Engineer: The target is transcription factor E from Aeropyrum, possibly a single domain of it: MKGKGRNRAVKSLEIYVRKLAQANGIKPEMAAHIFHLIYEETPNGGISDDDLESLTGYKQSDIRRILRLLGDKRIIVSRKGRHPRKEATRYFWRIDSDTINVSLLTLKKKVLEKLVVKEAHDSGNSYYTCPRCGSKYSFDEAFTLDFTCPRCGEVLEEADSREGLERLRRTIDALREEIARDESRIYRS

The starting minibinder is: MNKEILEKAKEFFPSVDEIPEDADVYFLLDKDGEPNGILVFDGDDLLLLPGDDFDEIEEIEKE

The predicted pose of the binder on its target:
């Protein structure tokens, strides 16, 4: 369902924007609001900083801080153009979809690589868990602990890893398919 | 909705407001073992972008 997949992609990017803002002393809600306005206006050629100020009432200095943050991370890009209603030259900000899509594809490939390593490791190893607190230990760790949970004192039990390993394999397969689709969209023009 | 997994996710990613009940959820861990990203799959994948390096992936498990 195209609307659902698109909504999730926008929400993922919003969460990233909020994390960036918080790390840089910017209110996450304000950054998310600016991001959404830029996102909504991107199909229309973008939105200027003074239109953002008019729509939100935020201080121009705060808006410029957010635009710099998002621009530095290549989430947005500007172009110089004529404002359709004011007959004046302005900078219009839009989502830098091409850069984001390539960066996201690169991240997905790195995640897939790590998941495949994890799957290989988990399929070749036994794990032990505490039935009370759920803490996990490798065989070597459990052996060193004399199969006794250091937090609870319970006897460690060998985990049945079949369900977890199957979930991991499904995630790997799904991610491979998503990467293939993304490569088709990005490199088949 | 799995409240336990959501509470664990919110500890490091407060902006996450829901996780689908059947989703597989992973933390992307930096070199110090701290989460700097989260991966959520439920059939239509939802990926949180950290922008930072990560070394390991850890599944957030249900009790």
């Amino acid at each position: 369902m195209k609307g659902k997949g698109r909504n999730r992609a926008v929400k993922s990017l919003e969460i990233y924007v909020r994390k960036l803002a918080q790390a840089n002393g910017i209110k996450p809600e304000m950054a998310a609001h600016i991001f959404h306005l830029i996102y909504e206006e991107t199909p229309n050629g973008g939105i200027s900083d003074d239109d953002l100020e008019s729509l939100t009432g935020y201080k121009q200095s705060d808006i410029r801080r957010i635009l710099r943050l998002l621009g530095d991370k290549r989430i947005i890009v500007s172009r110089k153009g004529r404002h359709p209603r004011k007959e004046a030259t302005r900078y219009f900000w839009r989502i830098d979809s091409d850069t984001i899509n390539v960066s996201l594809l690169t991240l997905k490939k790195k995640v897939l690589e790590k998941l495949v390593v994890k799957e290989a490791h988990d399929s070749g190893n036994s794990y032990y868990t505490c039935p009370r607190c759920g803490s996990k230990y490798s065989f070597d760790e459990a052996f060193t602990l004399d199969f006794t949970c250091p937090r609870c004192g319970e006897v460690l039990e060998e985990a049945d890893s079949r369900e977890g390993l199957e979930r991991l394999r499904r995630t790997i397969d799904a991610l491979r398919e998503e990467i293939a689709r993304d490569e088709s969209r990005i490199y088949r023009s | 909705m799995n409240k336990e997994i959501l509470e664990k996710a919110k500890e490091f990613f407060p902006s996450v407001d829901e996780i689908p009940e059947d989703a597989d959820v992973y933390f992307l861990l930096d070199k110090d073992g701290e989460p700097n990203g989260i991966l959520v799959f439920d059939g239509d994948d939802l990926l949180l972008l950290p922008g930072d390096d990560f070394d390991e992936i850890e599944e957030i498990e249900k009790e």

Analyst: Every structure and binding outcome here is computed, and none has been measured.

Engineer: What does D24T do, in the binder's first strand?

Analyst: Predicted binding is much stronger, and this becomes the current lead. D24 packs against the target's R167 and forms a salt bridge with it. Threonine keeps the packing without the charge pair, and the binder's L28 loses touch with target V111. Those losses don't explain the gain, though a short, uncharged side chain that favors strands may suit the position.

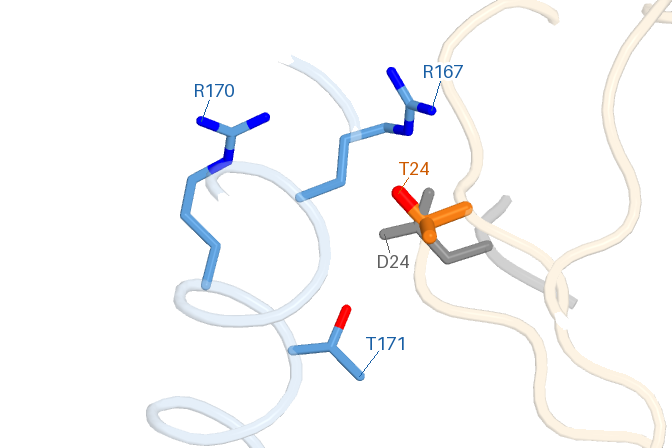
D24T beside the target's R167, R170 and T171, with the old side chain gray, the new one orange and target residues blue. Only one of the repeated predictions is pictured each time, with dashes for its possible hydrogen bonds; some don't hold up in repeat predictions, and the text doesn't count them.

Engineer: How does L49Y fare in the third strand?

Analyst: Predicted binding is about the same, so the current lead stays. Leucine lies against the target's S12 and I15, while tyrosine keeps only I15. The larger ring seems to be tolerated without adding anything.

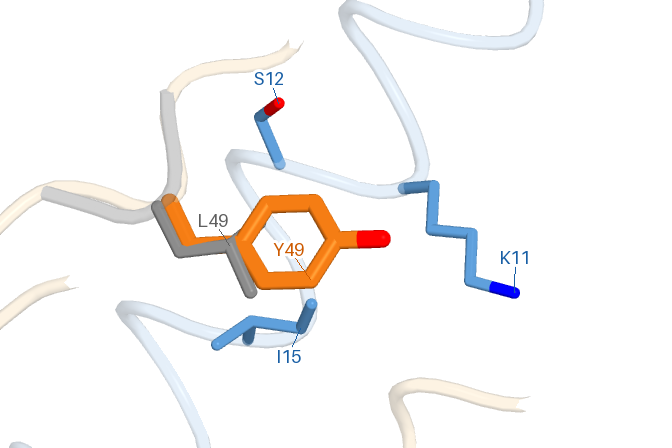
L49Y with the target's K11, S12 and I15.

Engineer: And D55E, in the fourth strand?

Analyst: It leaves predicted binding essentially unchanged and isn't kept. Both residues hydrogen bond to the target's K114 through the backbone, which probably makes side-chain length unimportant. New contacts elsewhere, including a salt bridge from binder D45 to target R8, bring no clear benefit.

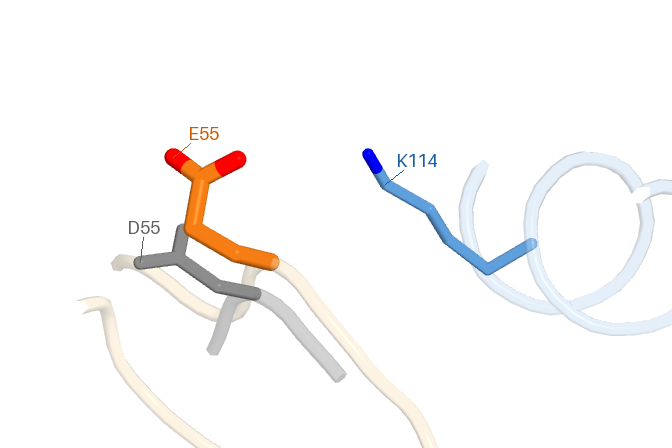
D55E with the target's K114.

Engineer: What about D17E, in a loop?

Analyst: Predicted binding holds level, and D17 stays. Aspartate forms a salt bridge with the target's K11, which glutamate only grazes. Meanwhile the binder's D52 gains a hydrogen bond to target Y16. Either that compensates or the bridge contributes little.

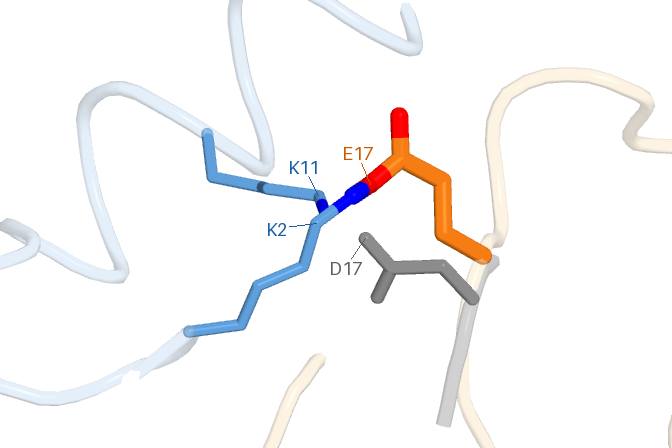
D17E with the target's K2 and K11.

Engineer: What happens with E59Y, in the fourth strand?

Analyst: That candidate has much weaker predicted binding and is dropped. Glutamate pairs with the target's R167, whereas tyrosine merely brushes it and K118. The binder's T24 also comes away from R167, and its S15 from target I15. A neutral ring cannot replace the charge pair, which may help hold this edge in place.

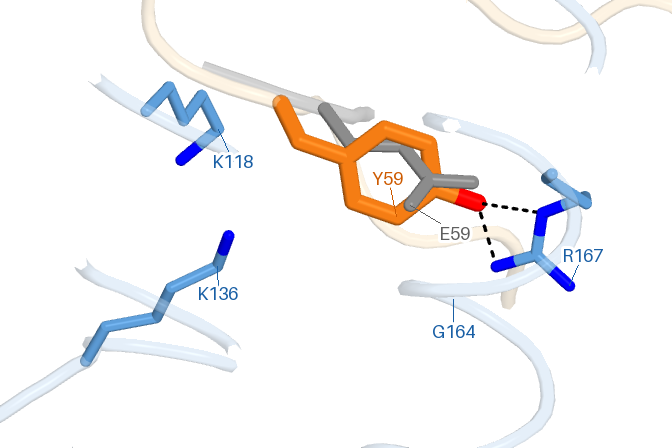
E59Y among the target's K118, K136, G164 and R167.

Engineer: How about D52L, in the loop after the third strand?

Analyst: There is no real difference in predicted binding, so it isn't carried forward. Aspartate is only marginally in contact with the target's Y16 and K73 here. Leucine packs against Y16, and binder L47 meets target R8, but the added packing apparently counts for little.

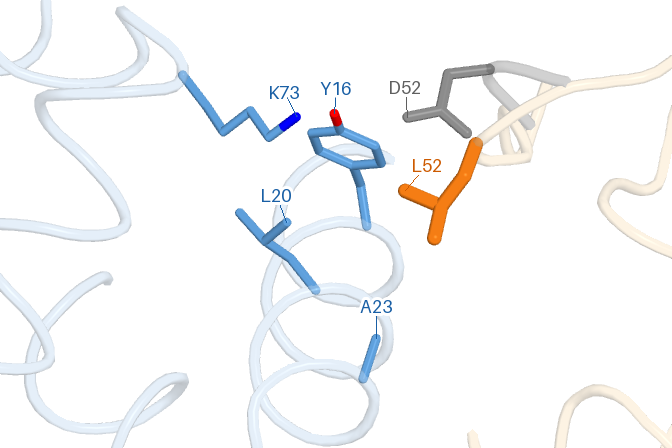
D52L near the target's Y16, L20, A23 and K73.

Engineer: Back at position 24, what does T24E give?

Analyst: Much weaker predicted binding, so threonine stays. Glutamate still packs against the target's R167 and adds a hydrogen bond to T171. However, the binder's Y26 loses target L168 and T171, and its L46 loses target A174. Both acidic residues do worse than threonine, suggesting that a carboxylate fits poorly here despite the nearby arginine.

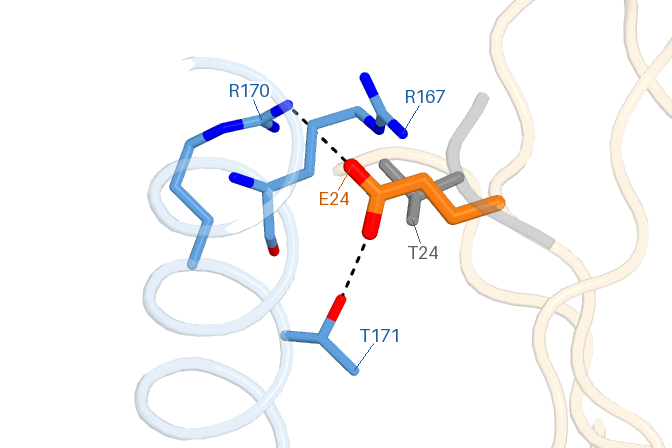
T24E with the target's R167, R170 and T171.

Engineer: What does L46I do in the third strand?

Analyst: Predicted binding hardly moves, and the current lead keeps leucine. Leucine rests on the target's A174, L175 and E178, and isoleucine retains A174 and L175. The two are equally large and hydrophobic, so they plausibly cover this patch similarly.

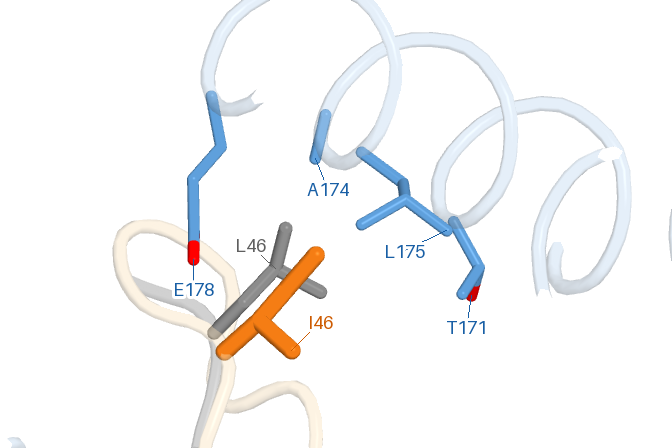
L46I with the target's T171, A174, L175 and E178.

Engineer: And L49I, along the same strand?

Analyst: Predicted binding is stronger, making D24T+L49I the current lead. Isoleucine holds the target's I15 but gives up S12. Binder V16 now packs against I15 in place of binder S15, L28 regains target V111, and D52 hydrogen bonds to target Y16, while binder L48 loses a backbone bond to S12. Tyrosine also kept only I15, without benefit, so the gain may come from isoleucine's branched shape settling the strand and its neighbors.

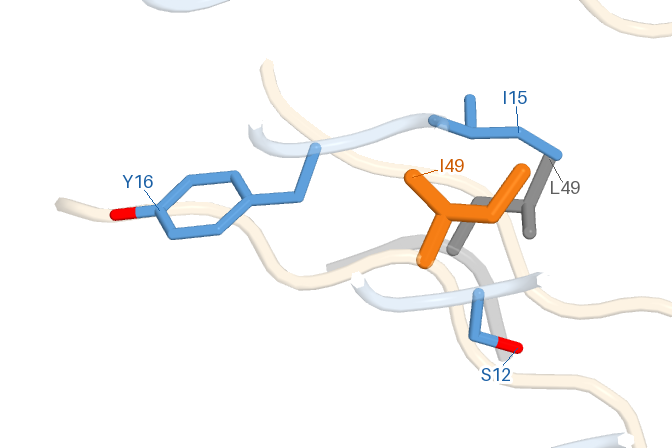
L49I with the target's S12, I15 and Y16.

Engineer: What about its neighbor, with L48S?

Analyst: Predicted binding becomes much weaker, and the change is discarded. Leucine packs against the target's L107 and K108, while serine reaches neither and only skims S12. The binder's L46 also loses target A174, and its D52 stops packing on target Y16. A small polar residue probably leaves a gap where leucine provides a hydrophobic anchor.

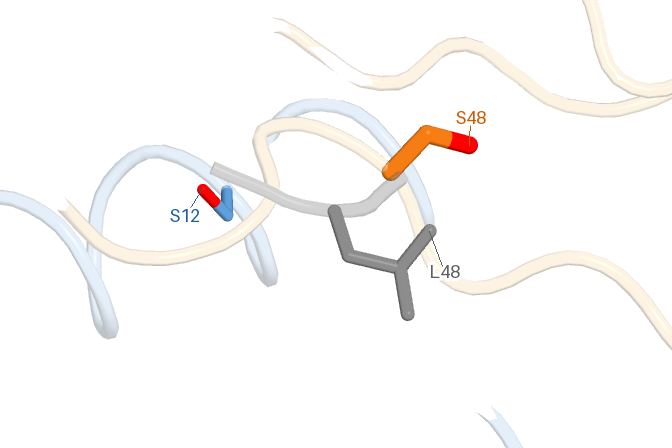
L48S with the target's S12, the old binder laid onto the new pose.

Engineer: How does L46Y compare?

Analyst: It has weaker predicted binding, so it isn't kept. Tyrosine packs against and hydrogen bonds to the target's K108 and E178, but abandons leucine's contacts with A174 and L175. Binder F41 also loses target R170. The new polar bonds seem a poor exchange for covering that nonpolar patch.

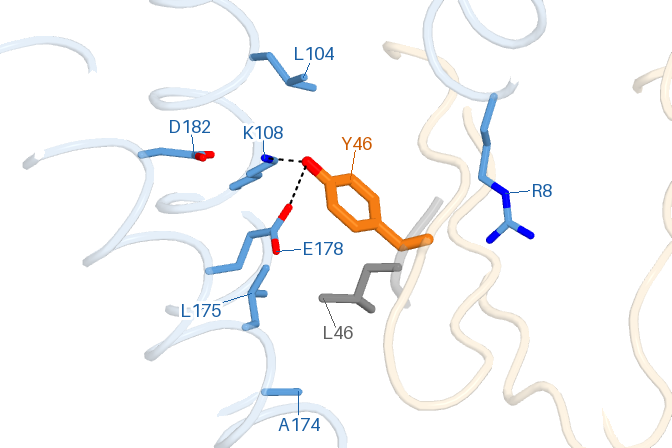
L46Y among the target's R8, L104, K108, A174, L175, E178 and D182.

Engineer: What comes of D52G?

Analyst: Predicted binding is comparable, and aspartate stays. In the current lead, D52 packs against and hydrogen bonds to the target's Y16, and forms a salt bridge with K73. Glycine makes no lasting contact, but binder S15 regains target I15, and binder L48 its backbone bond to target S12. The aspartate's contacts therefore look dispensable.

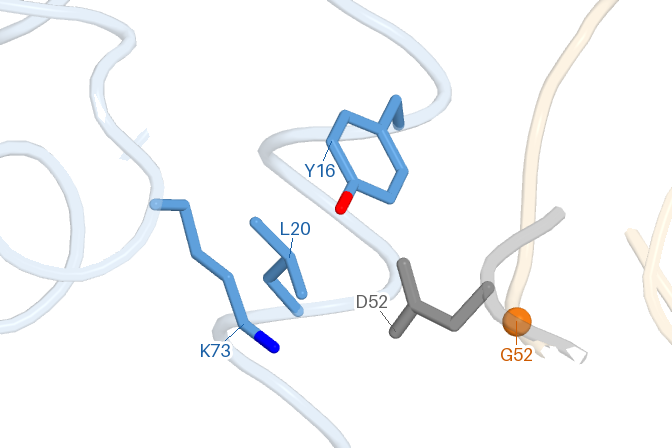
D52G near the target's Y16, L20 and K73.

Engineer: What does L46I do now that L49I is present?

Analyst: This time predicted binding is stronger, and D24T+L49I+L46I becomes the current lead. Isoleucine touches the target's A174, L175 and E178, just as leucine does. The gains lie elsewhere: binder F13 meets target I15, binder L39 meets target V111, and binder S15 forms a backbone hydrogen bond with target K11, although D52 stops packing on target Y16. The same change was neutral before, so the two isoleucines may seat the strand better together.

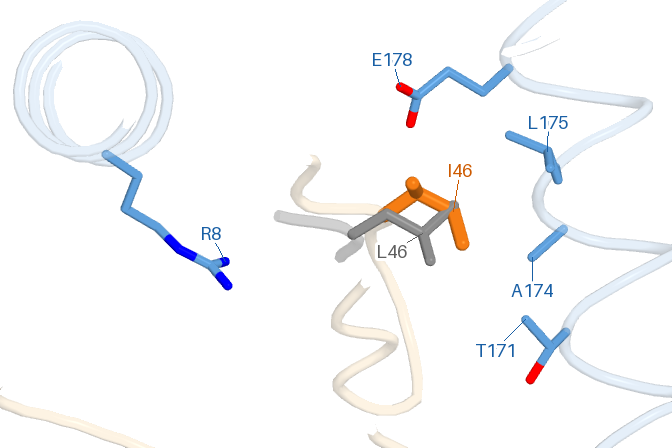
L46I with the target's R8, T171, A174, L175 and E178.

Engineer: And D53K, in the loop beyond that strand?

Analyst: Predicted binding is weaker, so D53 stays. Its salt bridge with the target's K110 disappears, and lysine finds no stable partner. The binder shifts, gaining hydrogen bonds to target R167 but losing F13's packing on target K19 and backbone bonds to K19 and K11. Repulsion between the new lysine and K110 is a plausible cause.

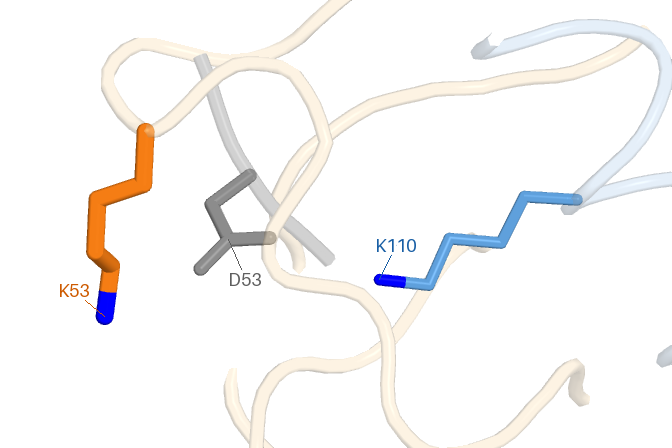
D53K with the target's K110.

Engineer: What about E61D, near the binder's C-terminus?

Analyst: The candidate roughly matches the current lead in predicted binding and isn't adopted. Glutamate forms a salt bridge with the target's K136, which the shorter aspartate doesn't sustain. At target K11, a bridge from binder D17 replaces the backbone bond from binder S15. The K136 pairing appears optional.

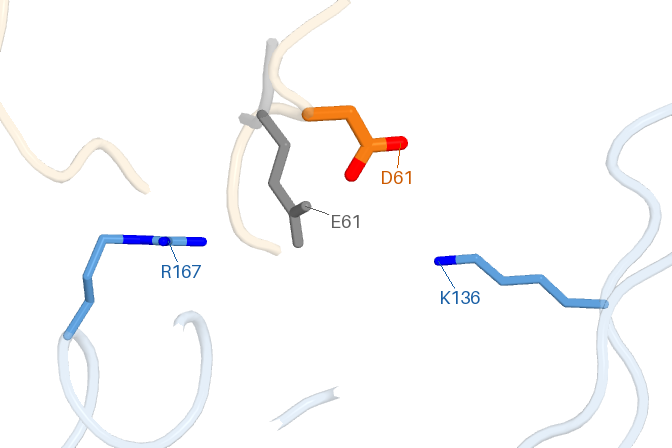
E61D with the target's K136 and R167.

Engineer: How does F54I fare, in the loop before the fourth strand?

Analyst: Predicted binding stays about level, and phenylalanine is retained. Its ring lies across the target's L107, K110, V111 and K114, and its backbone hydrogen bonds to K110. Isoleucine makes only glancing contact, and the binder's Y26 and L39 lose target L115 and V111 respectively. Binder D17 gains a bridge to target K11, but the contacts don't explain why so much lost packing costs so little.

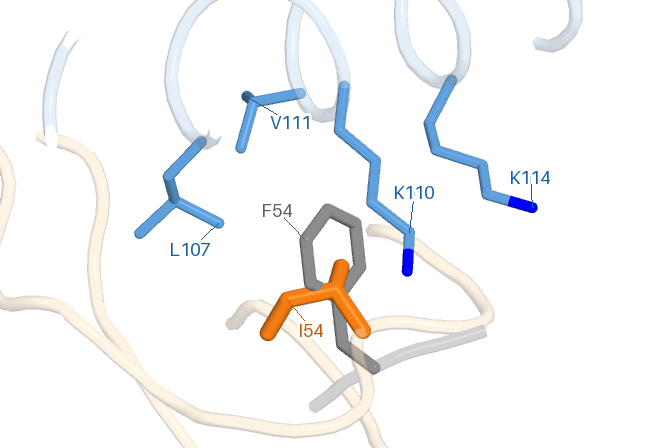
F54I with the target's L107, K110, V111 and K114.

Engineer: What does D52I do?

Analyst: It makes predicted binding much weaker and is dropped. Isoleucine trades the hydrogen bond to the target's Y16 and the salt bridge with K73 for packing on Y16, K19 and L20. The binder's F13 and V16 lose target I15, and its S15 loses target K11. Glycine and leucine were tolerated in earlier leads, so lost charge alone is an unlikely explanation. Branching close to the backbone may strain this loop or displace its neighbors.

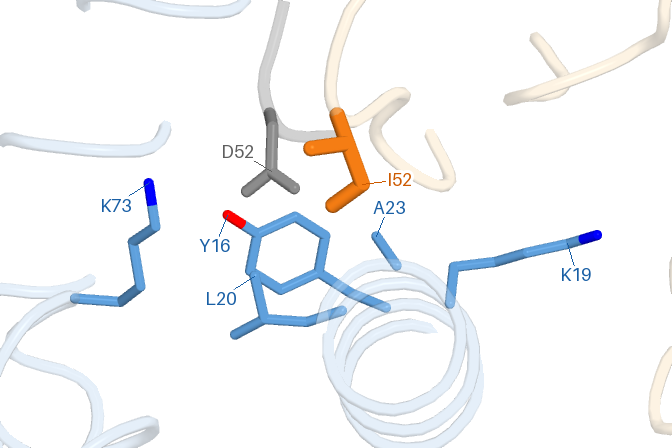
D52I among the target's Y16, K19, L20, A23 and K73.

Engineer: Which design comes out best overall?

Analyst: D24T+L46I+L49I, with much stronger predicted binding than the start and a confidently modelled interface: MNKEILEKAKEFFPSVDEIPEDATVYFLLDKDGEPNGILVFDGDDILLIPGDDFDEIEEIEKE

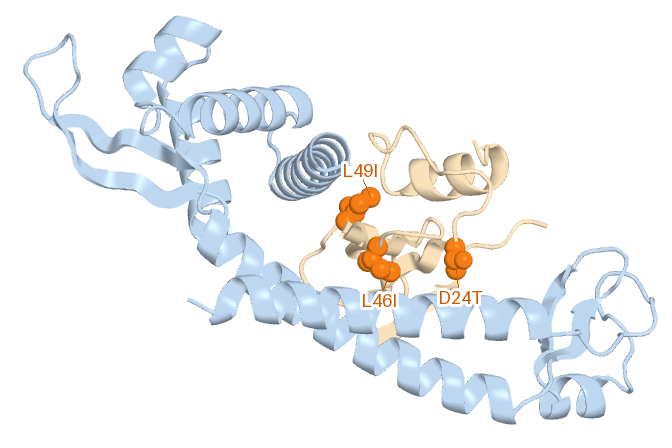
The final complex, with the target pale blue, the binder pale orange and the side chains that differ from the start as orange spheres.

Engineer: So what does this target want from a binder?

Analyst: The predictions favor hydrophobic strands laid against its helices. They prefer leucine to serine at binder position 48, against target L107 and K108, and isoleucines together at 46, against A174 and L175, and at 49, against I15. The binder's Y26, L28, L39, F41 and I57 extend the packing over target V111, L115 and T171, though none is varied here. Binder F54 makes broad contact but tolerates isoleucine.

Charge matters selectively. The predictions favor acidic binder residues at 53 and 59, facing target K110 and R167, but short, neutral threonine at 24. The salt bridges from binder 17, 52 and 61 look expendable. The choices they disfavor are an acid at 24, tyrosine at 46 or 59, serine at 48, isoleucine at 52 and lysine at 53, even where these create new contacts.